# Designing a nanobody against a crAss001_48 related protein

The target is a crAss001_48 related protein from Limosilactobacillus, possibly a single domain of it.

Target sequence: MPIHETLNKFITGIKSGKYQLVASEFSDSQGSLEFNFTVDVLSRADLLERLKKEYQDLTNWCDRLVDFVLTSEFGRLSPEERDVLFNQYDAMSVYQKILRKRIEMTRKRLNEE

Starting nanobody, numbered sequentially like the target: EVQLVESGGGLVQAGGSLRLSCAASGRTFGIIVVGWFRQAPGKERTFVARIDGENNKLYYADSVKGRFTISRDNAKNTVYLQMNSLKPEDTAIYYCAALQEIGIGKYAVYWGQGTQVTVSS

All structures and effects on binding are a prediction model's presumably reasonable guesses, not measurements.

## CDR2 and CDR3 at the target's aspartates

Trial 1 combines D52E in CDR2 with Y107F in CDR3, for a predicted loss. In the incumbent (the best design so far), D52 lies near the like charge of target D63, while Y107 rests against target F86, Y89 and D90 and hydrogen-bonds to D90. Glutamate retains the negative charge, and phenylalanine lacks the bonding hydroxyl. Either could be responsible, but the variant has no reliable pose to inspect.

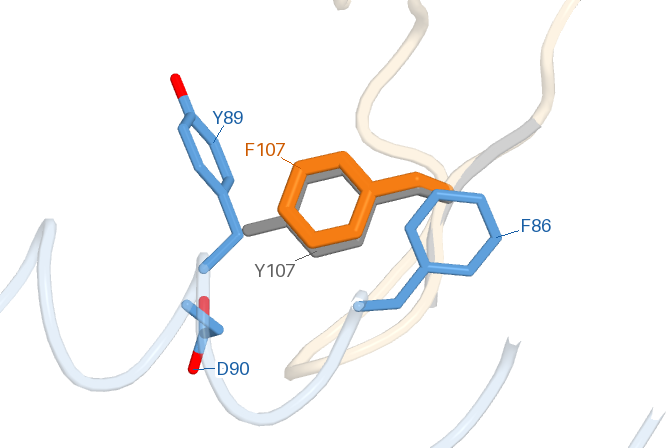
Y107F beside target F86, Y89 and D90, with the old side chain gray, the new one orange and target residues blue. Each close-up shows one of several predicted models, with close polar atoms joined by dashes; the discussion ignores those that don't recur across predictions.

Trial 2, G105N in CDR3, is predicted to be harmful. The glycine only grazes target F86, N87 and D90. Asparagine adds a polar side chain and restricts the backbone, but its placement is uncertain, so the contacts leave the loss unexplained.

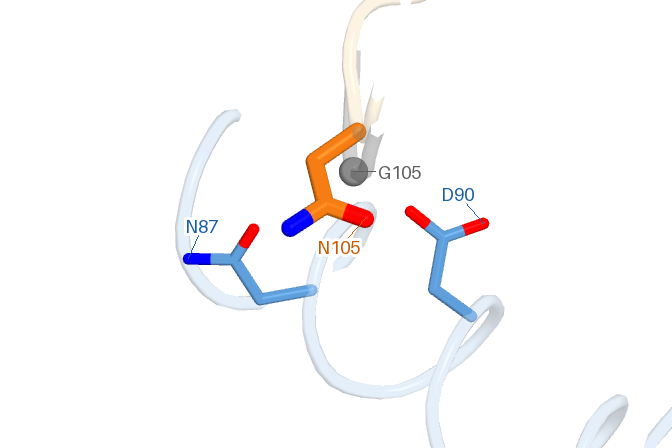
G105N near target N87 and D90.

Trial 3 pairs Y59V in CDR2 with Y107F, and the predicted effect is negative. Binder Y59 lies against target D63 and hydrogen-bonds to it, much as Y107 does at target D90. Neither valine nor phenylalanine can supply such a side-chain bond, which may be why no convincing pose emerges.

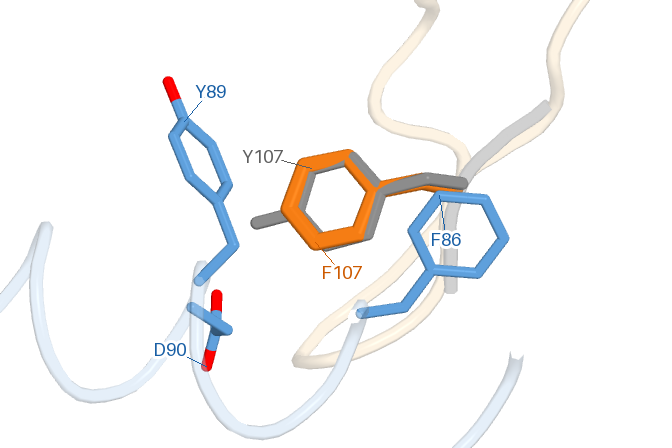
Y107F with target F86, Y89 and D90.

In trial 4, K57S in CDR2 is computed to be unfavorable. The lysine makes only glancing contact with target T59 and D63, and the serine variant cannot be placed reliably. Removing a positive charge near an aspartate may matter even where direct contact is slight.

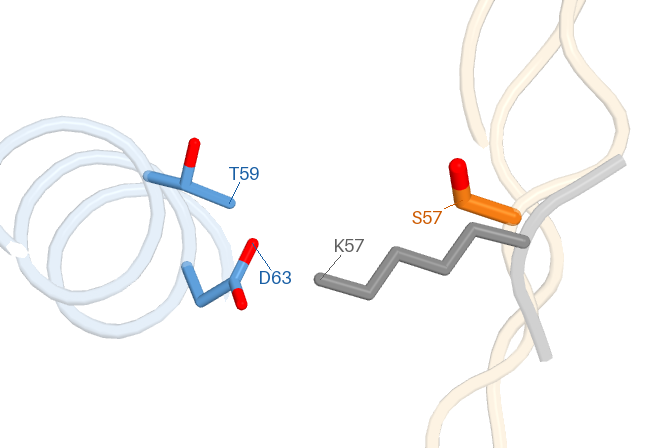
K57S near target T59 and D63.

Trial 5 makes D52Y and brings a predicted gain. Where the aspartate faced the like charge of target D63, tyrosine hydrogen-bonds to it and sets its ring against target V66. Binder R50 gives up its salt bridge to D63 and its contact with V66, but relieving repulsion while matching both a charged and a nonpolar neighbor apparently outweighs this. The variant becomes the incumbent.

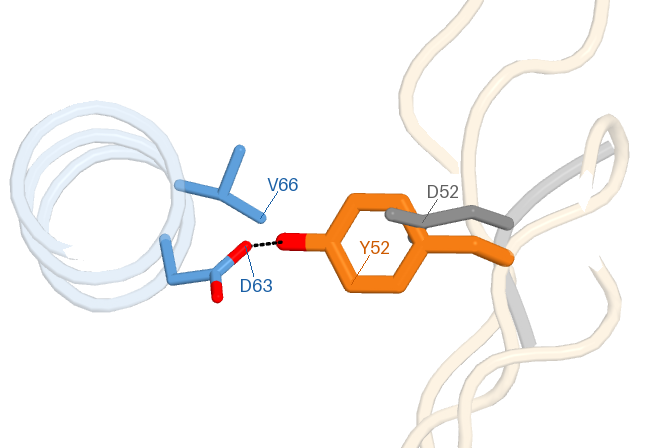
D52Y beside target D63 and V66.

Trial 6 introduces Y52F, G105R and Y107W, with a large predicted loss. Phenylalanine removes the hydroxyl that bonds to target D63, tryptophan substitutes a larger ring for the tyrosine at target F86, Y89 and D90, and arginine adds bulk and charge near target N87 and D90. No dependable pose results, and the blame cannot be divided.

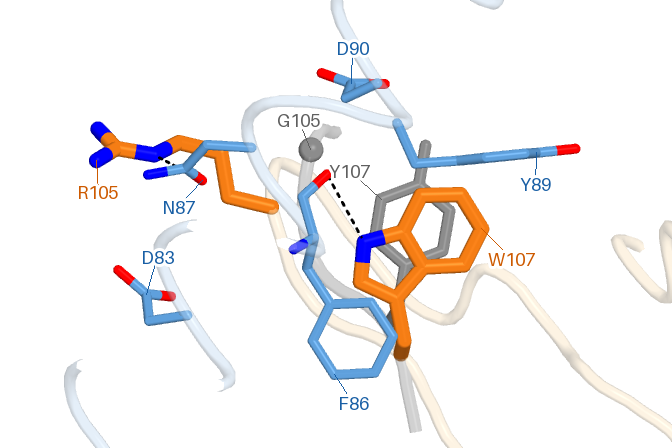
Y107W and G105R among target D83, F86, N87, Y89 and D90.

Trial 7, E101S in CDR3, is predicted to be harmful. Serine removes a negative charge near target D90, which would ordinarily seem useful, but forms no lasting contact itself. Elsewhere, the salt bridge from binder E54 to target R100 disappears. That may contribute, although the contacts do not show how the two changes are linked.

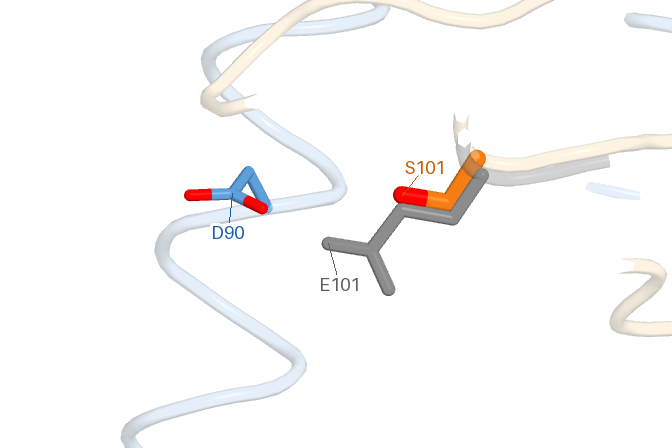
E101S near target D90.

## The surface around target V66 and D67

In trial 8, V33L in CDR1 is computed to be strongly unfavorable. Valine just brushes target V66 and L70, and the leucine variant has no trustworthy pose. A nonpolar neighborhood need not have room for a longer side chain, and leucine may crowd the interface or the nanobody's own loops.

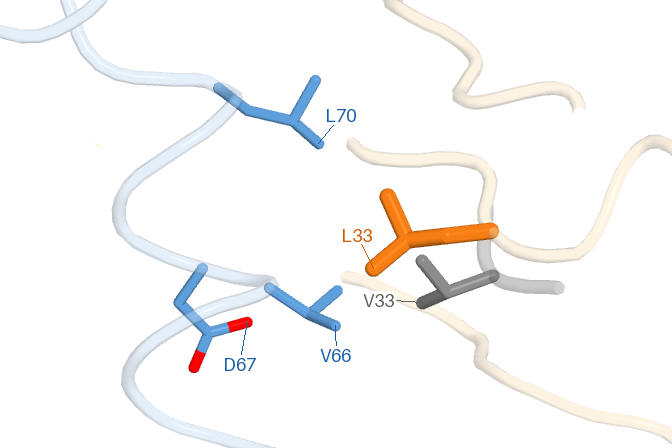
V33L near target V66, D67 and L70.

Trial 9 combines Y52L with L99V and G105D in CDR3, and the predicted effect is strongly negative. Leucine cannot reproduce the hydrogen bond from Y52 to target D63. Valine shortens binder L99, which lightly touches target V66, V69, F86 and Y89, and aspartate puts a negative charge near target D90. Each is a plausible liability, but none is isolated and the pose is unresolved.

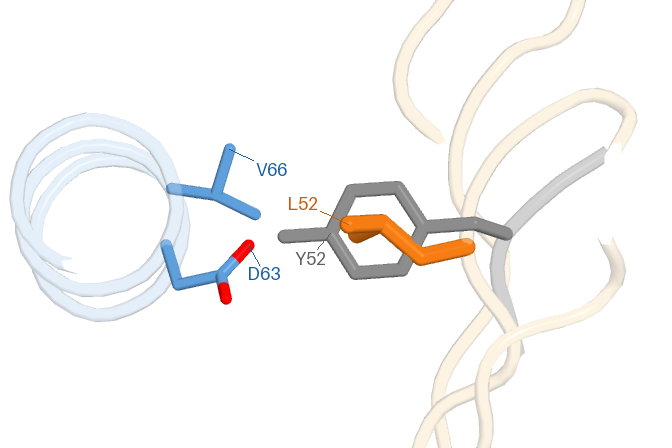
Y52L beside target D63 and V66, with the variant laid onto the earlier design's pose.

Trial 10 joins R50K in CDR2 with G105R and is predicted to be helpful. In the incumbent, R50 forms a salt bridge with target D67, whereas lysine bridges both D63 and D67. Binder R105 lies against target D90, which glycine hardly reached. The binder loses K57's salt bridge and Y59's hydrogen bond to D63, along with V109's contact with target L70.

Positive side chains appear to suit both acidic sites, though the credit belongs to the pair. G105R also featured in trial 6, a reminder that a combination's loss does not condemn every member. Both replacements pass into the new incumbent.

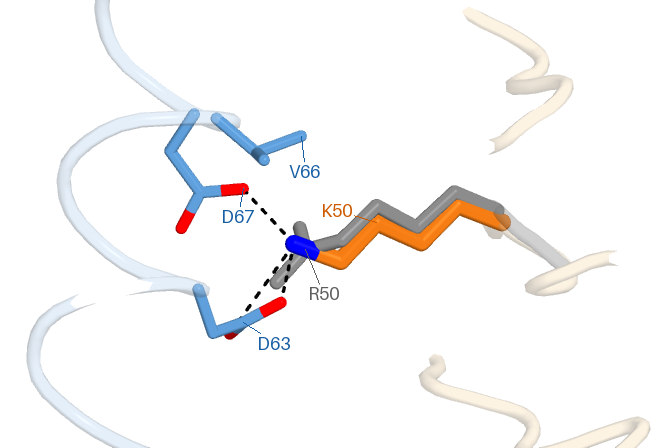
R50K beside target D63, V66 and D67.

Trial 11 makes K50P, Y59M and the CDR3 replacement A98L, giving a large predicted loss. Proline abandons the salt bridges to target D63 and D67, and the pose shifts. Binder position 59, formerly against D63, now meets target F86 and Y89, while position 98 still only skims target L70. Binder Y52 loses its hold on D63 and V66, and binder E54 its bridge to target R100. The methionine's new contacts seem a poor exchange for this network.

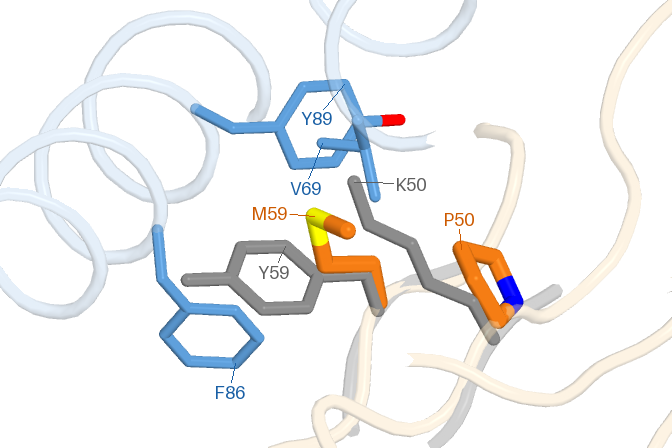
Y59M and K50P with target V69, F86 and Y89, the old binder laid onto the new pose.

## The aromatic patch and the surrounding loops

Trial 12, I32V in CDR1, is predicted to be harmless. Both side chains rest against target Y89, so isoleucine's extra carbon appears dispensable. With no clear gain, the incumbent stays.

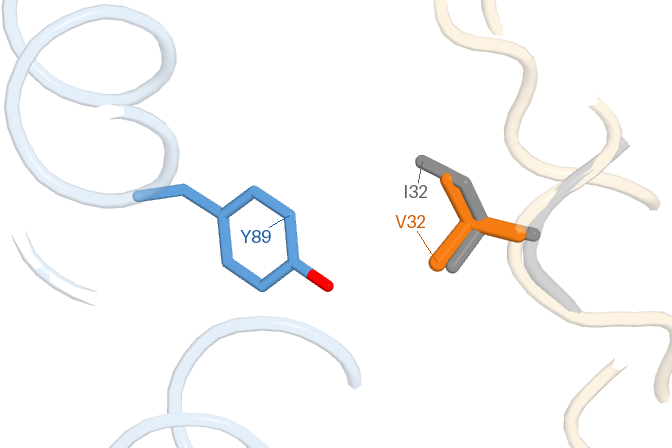
I32V against target Y89.

Trial 13 pairs E54D in CDR2 with Y107Q and is computed to be strongly unfavorable. The shorter aspartate scarcely reaches target R100, with which glutamate formed a salt bridge. Glutamine keeps contact with target F86 but loses the tyrosine's packing on Y89 and D90 and its hydrogen bond to D90. Either loss of reach could account for the result.

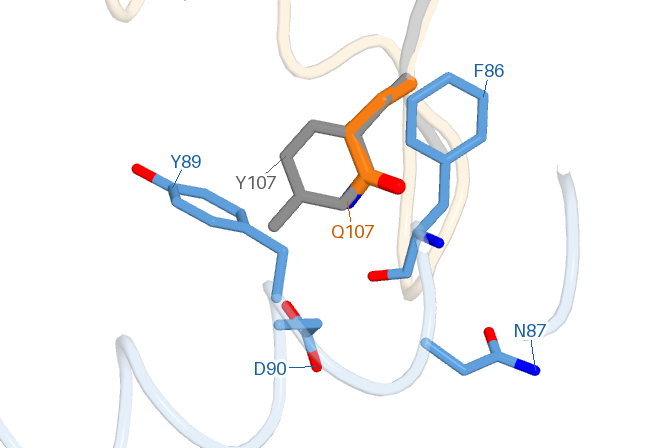
Y107Q among target F86, N87, Y89 and D90.

For trial 14, R105L with Y107I, the predicted effect is strongly negative. Both original side chains engage target D90, and both replacements are purely nonpolar. The variant has no credible pose, perhaps because it offers that carboxylate neither a countercharge nor a side-chain hydrogen bond, and also removes the ring from target F86 and Y89.

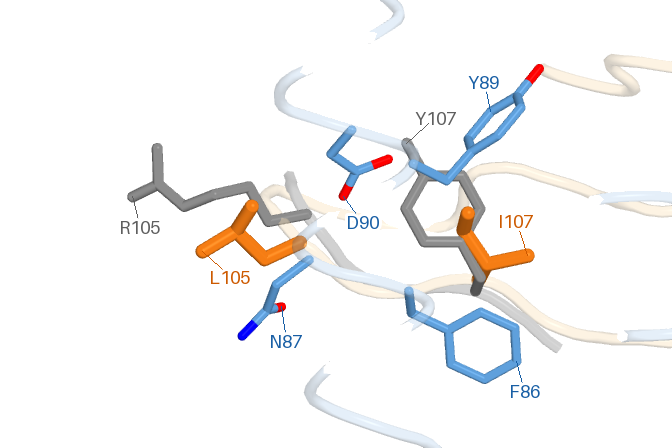
Y107I and R105L with target F86, N87, Y89 and D90.

Trial 15, L58A in CDR2, has a neutral predicted effect. Neither leucine nor alanine makes steady contact with the target, which probably explains the tolerance. The incumbent is retained.

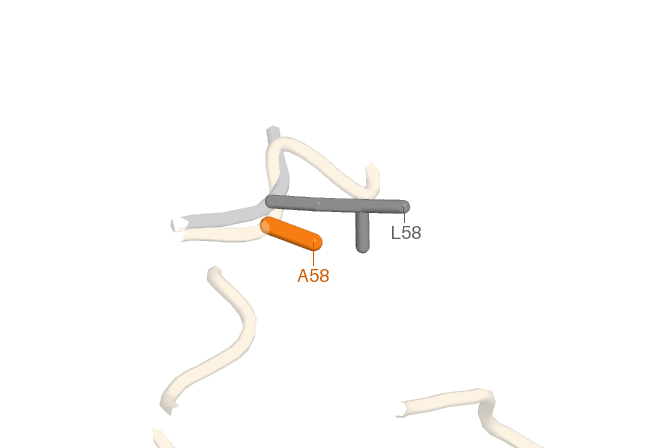
L58A, with no target residue close enough to be drawn.

Trial 16 combines I32V with I104G in CDR3 and is predicted to be harmless. Valine again preserves the contact with target Y89, and binder position 104 has no lasting target contact before or after. Neither replacement is adopted here.

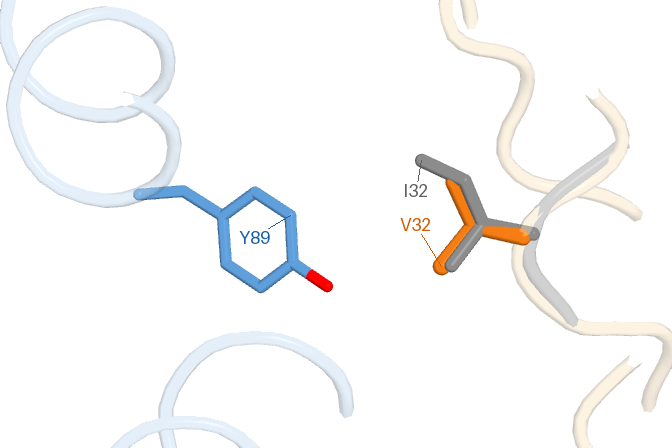
I32V beside target Y89.

Trial 17 brings together G53F in CDR2, E101S and I104G, for a predicted gain. None of the new residues touches the target consistently, and the only local contact change is the removal of E101's charge near target D90. Yet E101S alone gave a predicted loss on an earlier incumbent, and I104G was part of a neutral pair. The contacts do not explain the gain, which might arise from altered loop shape. All three replacements are carried forward.

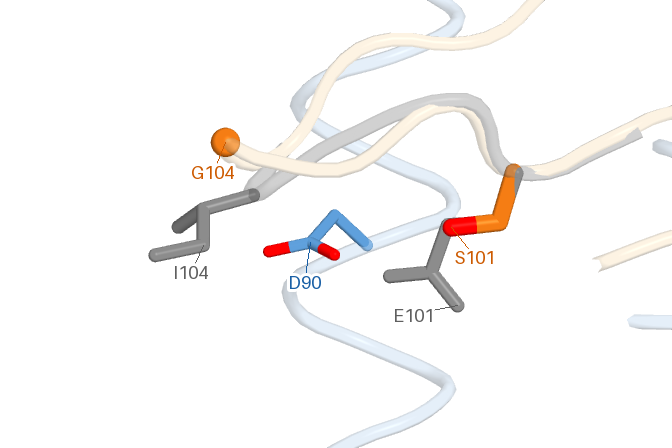
E101S and I104G near target D90.

In trial 18, Y107H is computed to be unfavorable. Histidine keeps the hydrogen bond to target D90 and the contact with F86, but no longer packs against Y89 or D90. Binder I32 gains contact with Y89, while binder L99, R105 and V109 lose their packing on target Y89, D90 and F86, respectively. This isolated replacement suggests that the hydrogen bond is not enough: tyrosine's size and shape also seem to matter.

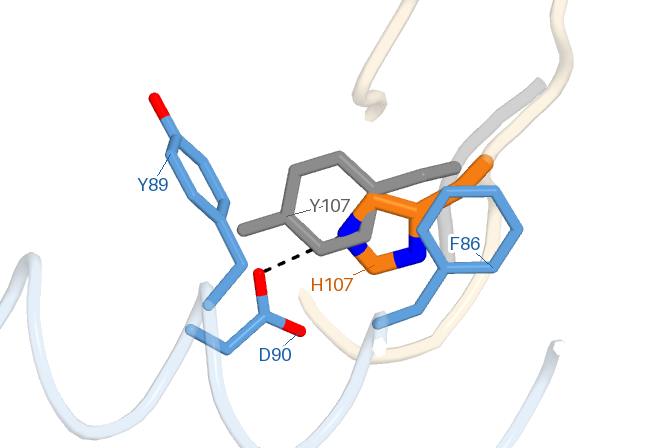
Y107H beside target F86, Y89 and D90.

## The interface as a whole

The best design is the incumbent from trial 17, carrying R50K, D52Y, G53F, E101S, I104G and G105R. It represents a large predicted gain over the start, and its interface is modelled with confidence.

Final sequence: EVQLVESGGGLVQAGGSLRLSCAASGRTFGIIVVGWFRQAPGKERTFVAKIYFENNKLYYADSVKGRFTISRDNAKNTVYLQMNSLKPEDTAIYYCAALQSIGGRKYAVYWGQGTQVTVSS

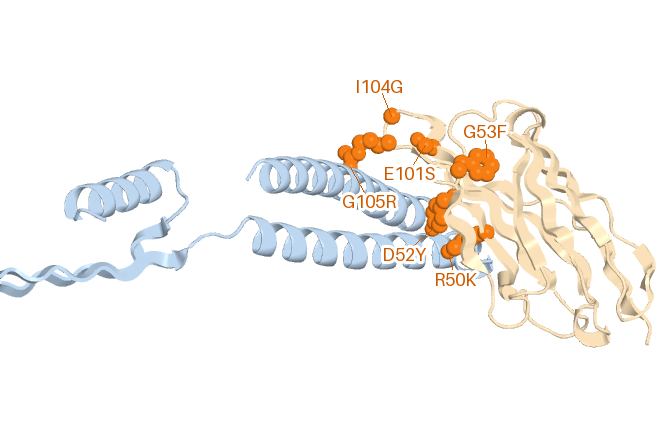
The final complex, with the target pale blue, the binder pale orange and side chains that differ from the start as orange spheres.

On the target's helical surface at D63, V66 and D67, the predictions favor positive charge alongside an aromatic hydrogen-bond donor. Binder K50 bridges both aspartates, Y52 bonds to D63 and covers V66, and Y59 rests against D63. Nearby, the nonpolar framework residues F37 and W111 pack on target L70 in a loop, although neither was varied.

At target F86, Y89 and D90, the favored arrangement is similar. Binder Y107 spans all three and bonds to D90, R105 forms a salt bridge with D90, and the nonpolar L99 and V109 meet Y89 and F86, respectively. Every variant lacking Y107 gives a predicted loss, though only histidine was tried alone.

The predictions tolerate smaller side chains at binder positions 32, 58 and 104. They argue against enlarging V33 to leucine, trading K57 for serine or placing asparagine at 105. Above all, they favor keeping tyrosine at 52 and 107, and avoiding acidic or purely nonpolar side chains where the binder meets the charged ends of the target's aspartates.